# Minibinder design against an MPN domain-containing protein

The target was an MPN domain-containing protein from Candidatus Rokubacteria bacterium.

Target sequence: MKATDDDKEHFWAIFLNTQNYYLMHTLVSIGTQSSALVHAREVLGPAVREGAASIILVHNHPSGDPTPSREDIRLTRQLADGARLLDLEIHDHVIIGNGTERWVSLKERGLLS

Starting binder: MPPPPGPTAEEVILYLAFSFLAPREVREEALRAIERALRRRRRRRGGEPPAVVDPSAVMRLAVRAYRRDPRAGPRALRALERLLRRR

Backbone model:
């Protein structure tokens, strides 16, 4: 039994409309490497159903090292490609290093596409 | 009648940031304070849209606020509100 999920990656998606109003957020996946287990339809499907125009992705690295993994980058590119076909935008993907002051924005790193 | 507006994306990001950044000793108290503030804000909000969503600015606020203070969440939320109103 786990008292907390500090040891796991939590992958969140936040959906916004065209005016940047929040629509909802959802926990897409929990796991030891959740980005490897996330399928684009699990983010884009709900985004379409909710009428989103843009998406912010957030997940954590329990190690404290927010450096994007190969799988983080691959998933982000897949989502950006799929979103473009659906007239949606991936606004940013933020990775947070647990228990540290470190985080990464893939938008700032030029890694959204 | 439309439902009351929810939080902003920046407020959700702040909440998630504290979920992962805050020391365990203060995390639960900070998150409850943020949740109460978000609930109160939802009831009062007049529906003004944010001009720009800037997750990096929220993360910088969160980092400055999260450390060693069980009340950091509400202060960060107030600072965020000032940032969003202003310029």
């Amino acid at each position: 039994m786990k008292a907390t999920d500090d040891d796991k990656e939590h992958f969140w998606a936040i959906f916004l409309n065209t005016q940047n109003y929040y629509l909802m957020h959802t926990l897409v996946s929990i796991g030891t490497q959740s980005s490897a287990l996330v399928h684009a339809r699990e983010v884009l499907g709900p985004a379409v159903r909710e009428g989103a125009a843009s998406i912010i992705l957030v997940h954590n690295h329990p190690s404290g090292d927010p450096t994007p993994s190969r799988e983080d980058i691959r998933l982000t590119r897949q989502l950006a490609d799929g979103a473009r076909l659906l007239d949606l935008e991936i606004h940013d993907h933020v990775i947070i290093g647990n228990g540290t002051e470190r985080w990464v924005s893939l938008k700032e790193r030029g890694l959204l596409s | 009648m439309p439902p009351p507006p929810g939080p902003t994306a920046e407020e959700v990001i702040l909440y998630l940031a504290f979920s992962f950044l805050a020391p365990r000793e203060v995390r639960e108290e900070a998150l409850r304070a943020i949740e109460r503030a978000l609930r109160r804000r939802r009831r009062r909000r007049g529906g003004e849209p944010p001009a720009v969503v800037d997750p990096s600015a929220v993360m910088r606020l969160a980092v400055r606020a999260y450390r060693r203070d069980p009340r950091a969440g509400p202060r960060a939320l107030r600072a965020l509100e000032r940032l969003l109103r202003r310029r």

All structures and binding outcomes here were computed, and none was tested by experiment.

## Candidate 1

With p.Pro7Trp, p.Phe20Glu and p.Met59Ile, the binder scored far below the starting template. Originally, Pro7 lay against target Tyr22, Phe20 against target His10, Asn60, Ile96 and Asn98, and Met59 against target Val94, Ile96 and Trp103. The candidate could not be placed reliably. Burying a charge in place of the phenyl ring may have been costly, but no replacement was isolated.

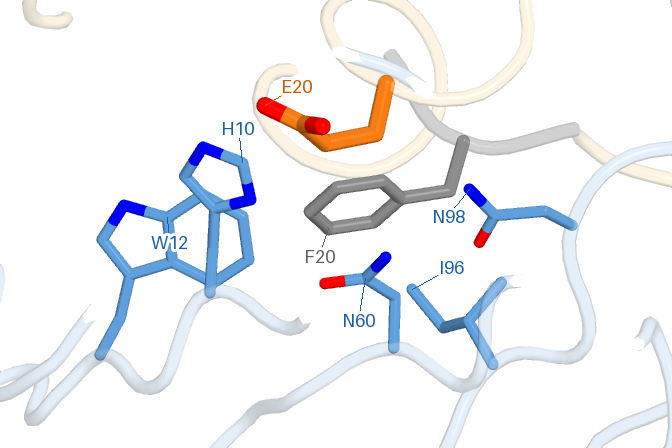
Binder p.Phe20Glu is shown near target His10, Asn60 and Ile96, with the old side chain gray, the new one orange and target residues blue. Only one of the repeated predictions is pictured each time, with dashes for its possible hydrogen bonds; the text goes by what most predictions agree on, which may be fewer bonds.

## Candidate 2

Predicted affinity was lower with p.Phe20Thr, p.Pro50His and p.Ala51Ser. Thr20 retained only target Asn60, losing the ring's other packing and the backbone hydrogen bond to target Gly99. In the binder loop, His50 took over from Pro49 against target Tyr21, and Ser51 made a backbone hydrogen bond to target Asn20. These contacts apparently could not compensate for the missing ring.

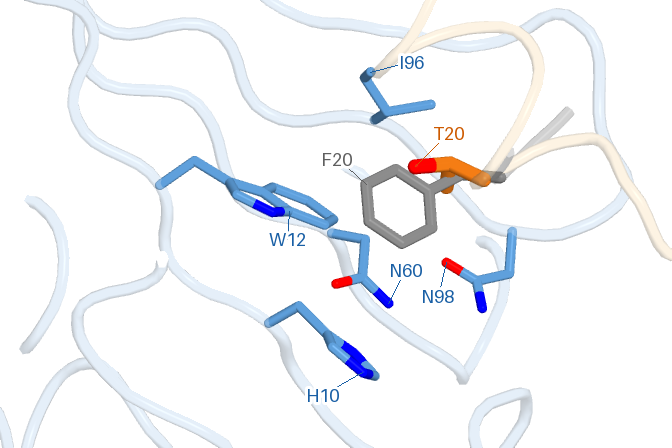
Binder p.Phe20Thr appears beside target His10, Asn60 and Ile96.

## Candidate 3

The single replacement p.Arg44Glu gave a better predicted binder, which became the template. Neither side chain at this helix 2 position held a lasting target contact, so contacts did not explain the gain. Glutamate may have eased repulsion within an arginine-rich stretch.

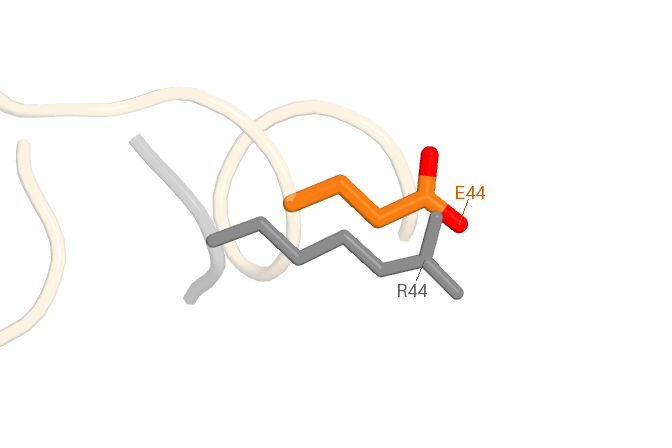
Binder p.Arg44Glu is shown with no target residue close enough to draw.

## Candidate 4

The calculation strongly disfavored p.Ala17Leu, p.Phe20Tyr and p.Arg27Glu together. Leu17 gained packing against target Ile96, and Tyr20 added a hydrogen bond to target Trp12. However, Glu27 lost arginine's salt bridge to target Asp6, binder Leu21 left target Ile96, and binder Val53 and Pro55 lost contacts with target His91. Charge reversal and crowding were both plausible causes.

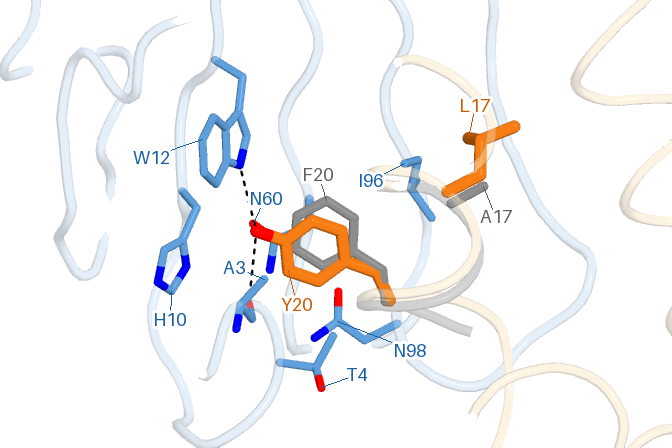
Binder p.Phe20Tyr and p.Ala17Leu are drawn with target His10, Trp12 and Ile96.

## Candidate 5

On its own, p.Pro55Tyr had a large negative predicted effect. Pro55, in helix 3, had rested against target Ile56 and His91. Tyrosine reached target Asp92 and Val94 but left Ile56. Nearby, binder Val53 lost its backbone hydrogen bond to target His91, and binder Ser56 and Met59 lost packing, suggesting that the bulky ring displaced its neighbors.

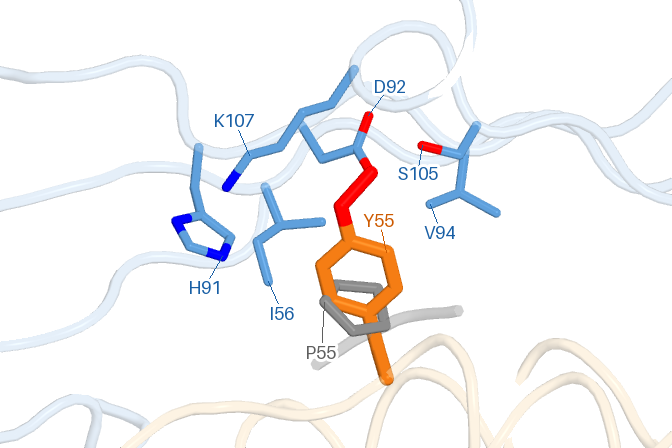
Binder p.Pro55Tyr is shown among target Ile56, His91, Asp92 and Val94.

## Candidate 6

Combining p.Ser19Glu, p.Leu21Met and p.Met59Ala made a much poorer predicted binder. Ala59 reached none of methionine's partners, target Val94, Ile96 and Trp103, probably leaving a hydrophobic patch uncovered. Glu19 found no stable partner, Met21 only grazed target Thr100 and Glu101, and binder Phe20 lost target Ile96.

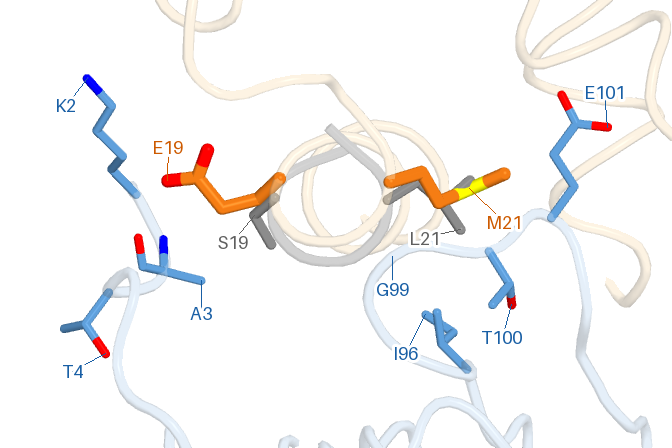
Binder p.Leu21Met and p.Ser19Glu appear with target Ala3, Ile96 and Thr100.

## Candidate 7

With p.Ser19Glu, p.Leu21Met and p.Arg78Glu, the candidate scored above the template and succeeded it. Glu19 lay against target Ala3, Met21 met target Ile96 more lightly than leucine had, and position 78 remained outside the interface. These modest changes did not reveal which replacement helped. Candidate 6 shared the first two, making p.Met59Ala the likely cause of that earlier drop.

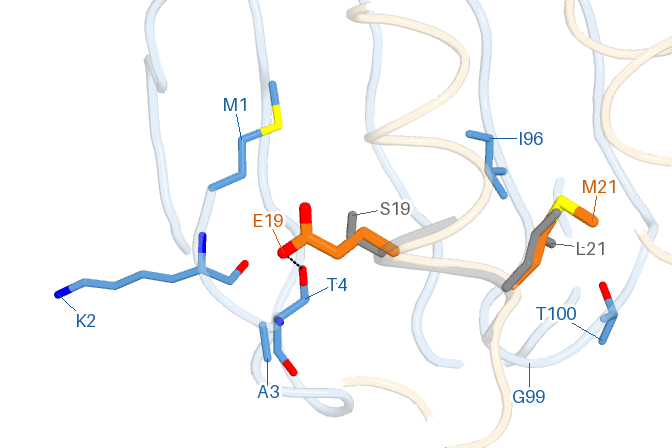
Binder p.Leu21Met and p.Ser19Glu are drawn near target Lys2, Ala3 and Ile96.

## Candidate 8

Predicted affinity was higher with p.Tyr66Gln, p.Arg75Glu and p.Ala79Glu, and all three entered the template. Gln66 gave up tyrosine's packing against target Glu101, while positions 75 and 79 in helix 4 had no persistent partners. Binder Met21 settled against target Ile96 and Trp103. Either that packing or the reduced positive charge could have contributed.

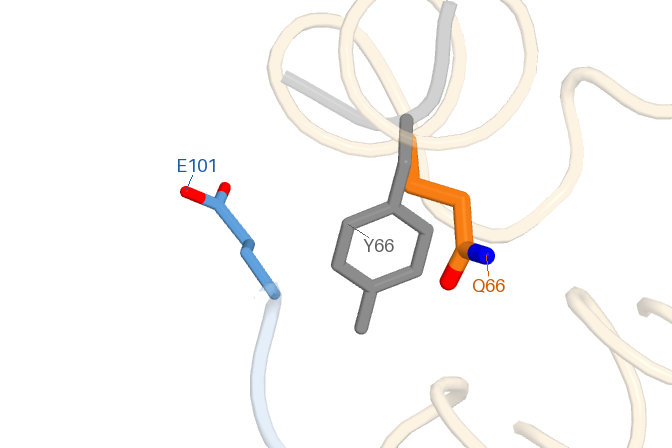
Binder p.Tyr66Gln is shown beside target Glu101.

## Candidate 9

The replacement p.Leu16Phe left predicted affinity essentially unchanged and was not kept. Phenylalanine preserved leucine's packing against target Trp12 and Val58 and added target Met1, while binder Phe20 lost touch with Trp12. This helix 1 site seemed to accept either hydrophobic side chain.

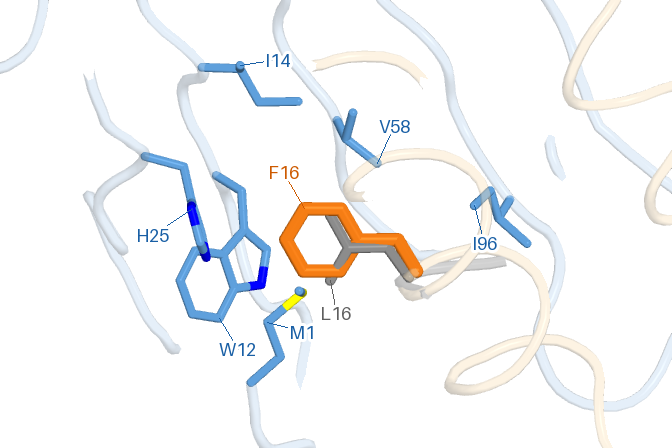
Binder p.Leu16Phe appears with target Met1, Trp12 and Val58.

## Candidate 10

Together, p.Glu28Asp, p.Arg32Gly and p.Arg60Ile scored far below the template. Arg60 had lain along target Trp103 and formed a salt bridge with target Glu108. Isoleucine merely brushed the tryptophan, and binder Ser56 also lost packing against Glu108. Positions 28 and 32 lacked stable contacts, although aspartate and glycine may have weakened helix 2.

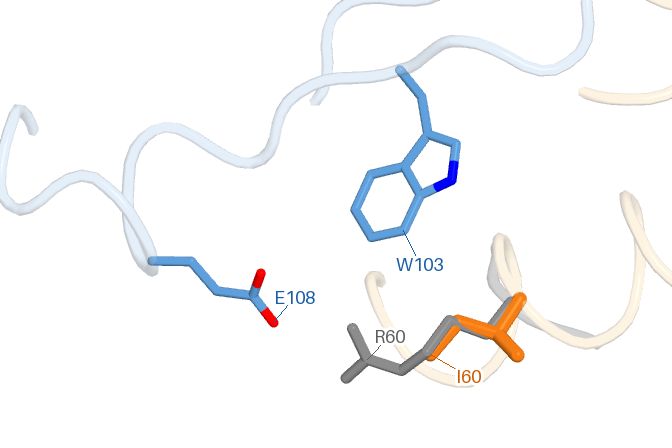
Binder p.Arg60Ile is drawn with target Trp103 and Glu108.

## Candidate 11

The predicted effect of p.Ile13Ser, p.Arg27Lys and p.Pro55Asp was strongly negative. Binder Ile13 and Pro55 had both covered target Ile56, while Arg27 paired with target Asp6. No dependable binding arrangement emerged. Lysine conserved the charge, so placing polar groups beside the target's isoleucine seemed the likelier problem.

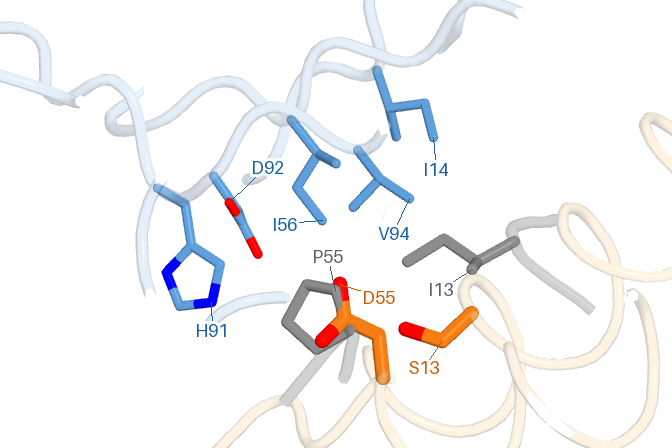
Binder p.Pro55Asp and p.Ile13Ser are shown near target Ile56, His91 and Asp92.

## Candidate 12

A poorer predicted binder resulted from p.Pro4Met, p.Phe20Tyr and p.Pro55Val. Position 4 stayed clear of the interface. Tyr20 again hydrogen-bonded to target Trp12 and exchanged target Thr4 for Asn98, while Val55 kept target Ile56 and Asp92 but lost His91. As in candidate 4, the added hydrogen bond came without a net gain.

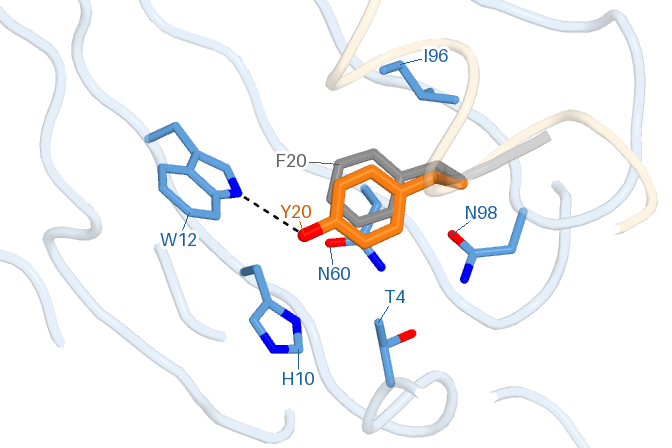
Binder p.Phe20Tyr appears among target Thr4, His10, Trp12 and Asn98.

## Candidate 13

Predicted affinity was much lower after p.Tyr15Lys, p.Glu35Arg and p.Met59Val. Lys15 reached target Met1, with which position 35 lost its faint contact. Val59 retained target Ile96 and Trp103 but missed Val94, and the binder also lost contacts with target His91 and Asp6. Short, branched valine may have suited both the patch and helix 3 less well than methionine.

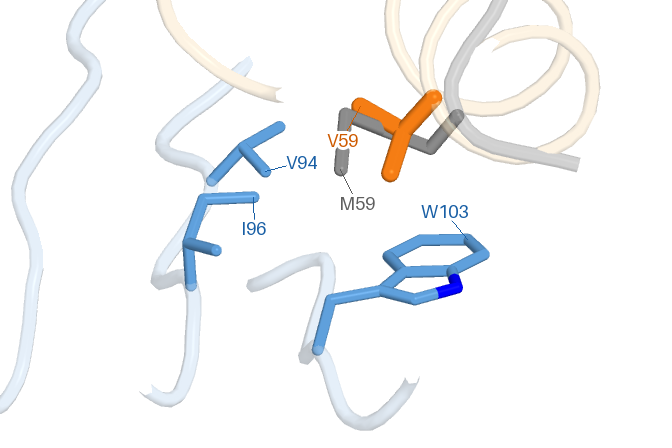
Binder p.Met59Val is drawn against target Val94, Ile96 and Trp103.

## Candidate 14

The set p.Pro7Val, p.Ala17Lys and p.Arg27Lys was heavily disfavored by the calculation. The original residues had met target Tyr22, Ile96 (lightly) and Asp6, respectively. The new complex was too uncertain to assign contacts. A long, charged Lys17 may have fitted poorly beside target Ile96, although p.Arg27Lys, shared with candidate 11, could not be excluded.

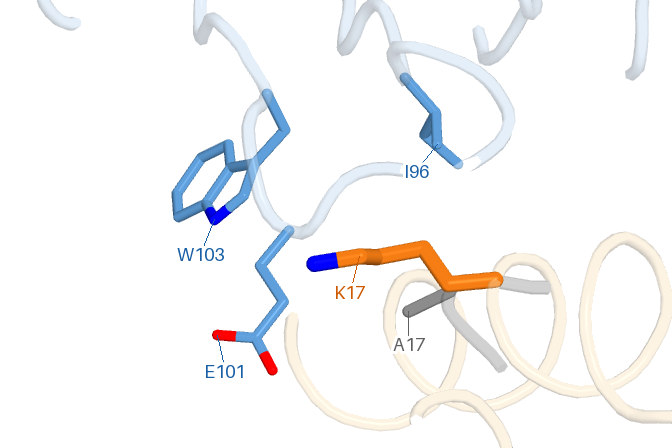
Binder p.Ala17Lys is shown with target Ile96, Glu101 and Trp103.

## Candidate 15

Carrying p.Val12Gln, p.Arg24Asn and p.Arg32Ile, this candidate scored far below the template. Gln12 kept target Ile14 and His25 but lost Tyr22, and Asn24 gave up the salt bridge to target Asp6. Position 32 still had no partner. Both the missing charge pair and a polar amide on a largely hydrophobic surface could have mattered.

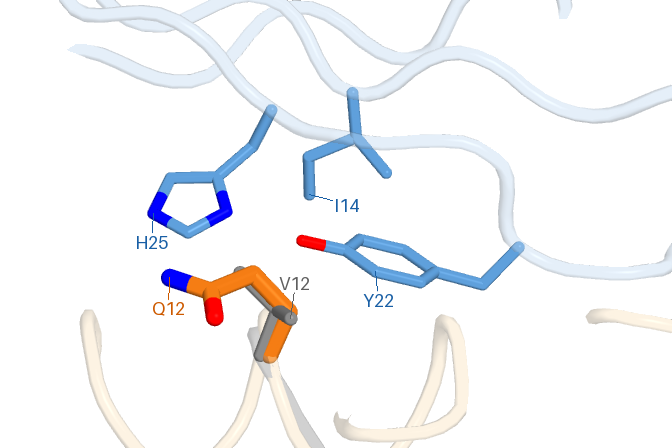
Binder p.Val12Gln appears beside target Ile14, Tyr22 and His25.

## Candidate 16

For p.Ala9Met, p.Leu16Lys and p.Arg67His, the predicted effect was negative. Met9 kept target Leu16 and added target Ile56, but binder Lys16 lost target Val58. His67 made a hydrogen bond to target Glu101 in place of a salt bridge, and contacts with target His91 disappeared. These losses probably outweighed methionine's extra reach.

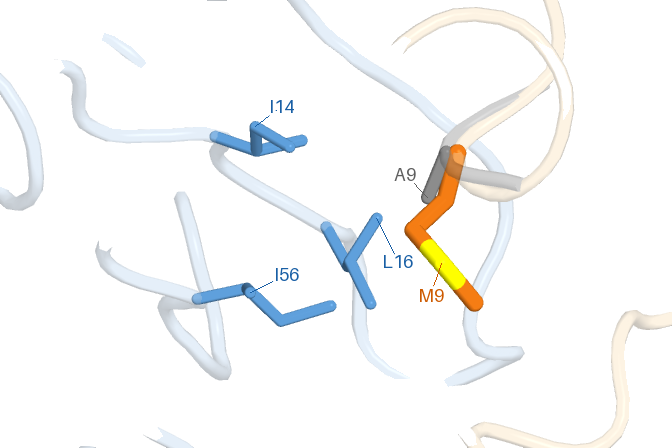
Binder p.Ala9Met is drawn with target Ile14, Leu16 and Ile56.

## The final design and what the predictions favored

Candidate 8 was the best design, with far higher predicted affinity than the start and a confidently modelled interface. It carried p.Ser19Glu, p.Leu21Met, p.Arg44Glu, p.Tyr66Gln, p.Arg75Glu, p.Arg78Glu and p.Ala79Glu.

Final binder: MPPPPGPTAEEVILYLAFEFMAPREVREEALRAIERALRRRRRERGGEPPAVVDPSAVMRLAVRAQRRDPRAGPEALEELERLLRRR

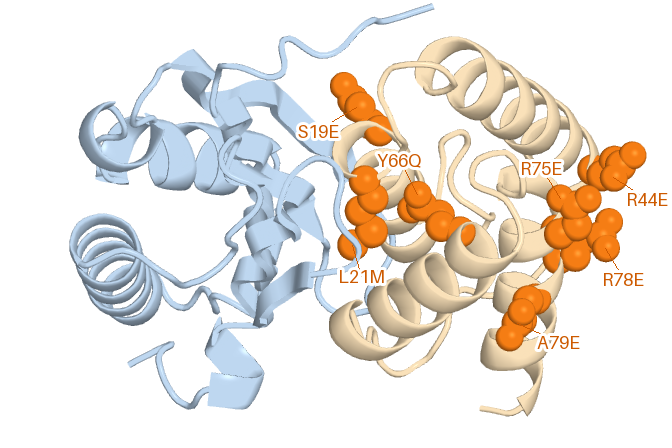
The final complex is shown with the target pale blue, the binder pale orange and side chains differing from the start as orange spheres.

The predictions favored a hydrophobic center. In binder helix 1, this meant Val12 and Ile13, leucine or phenylalanine at 16, and Phe20 against target His10, Trp12 and Ile96. In helix 3, it meant compact Pro55 beside target Ile56 and His91, and long, flexible Met59 across target Val94, Ile96 and Trp103, with binder Met21 alongside.

Around that center, the favored design paired binder Arg24 and Arg27 with target Asp6, Arg60 with target Glu108, Arg67 with target Glu101, and Glu19 with target Lys2. It also kept the backbone hydrogen bond from Val53 to target His91. Every improvement included changing an arginine outside the interface to glutamate.

The clearest thing to avoid was tyrosine's bulk at binder position 55. On the evidence of combined replacements, the calculation also disfavored shortening Met59, putting polar side chains in the hydrophobic center, and replacing the arginines that formed salt bridges.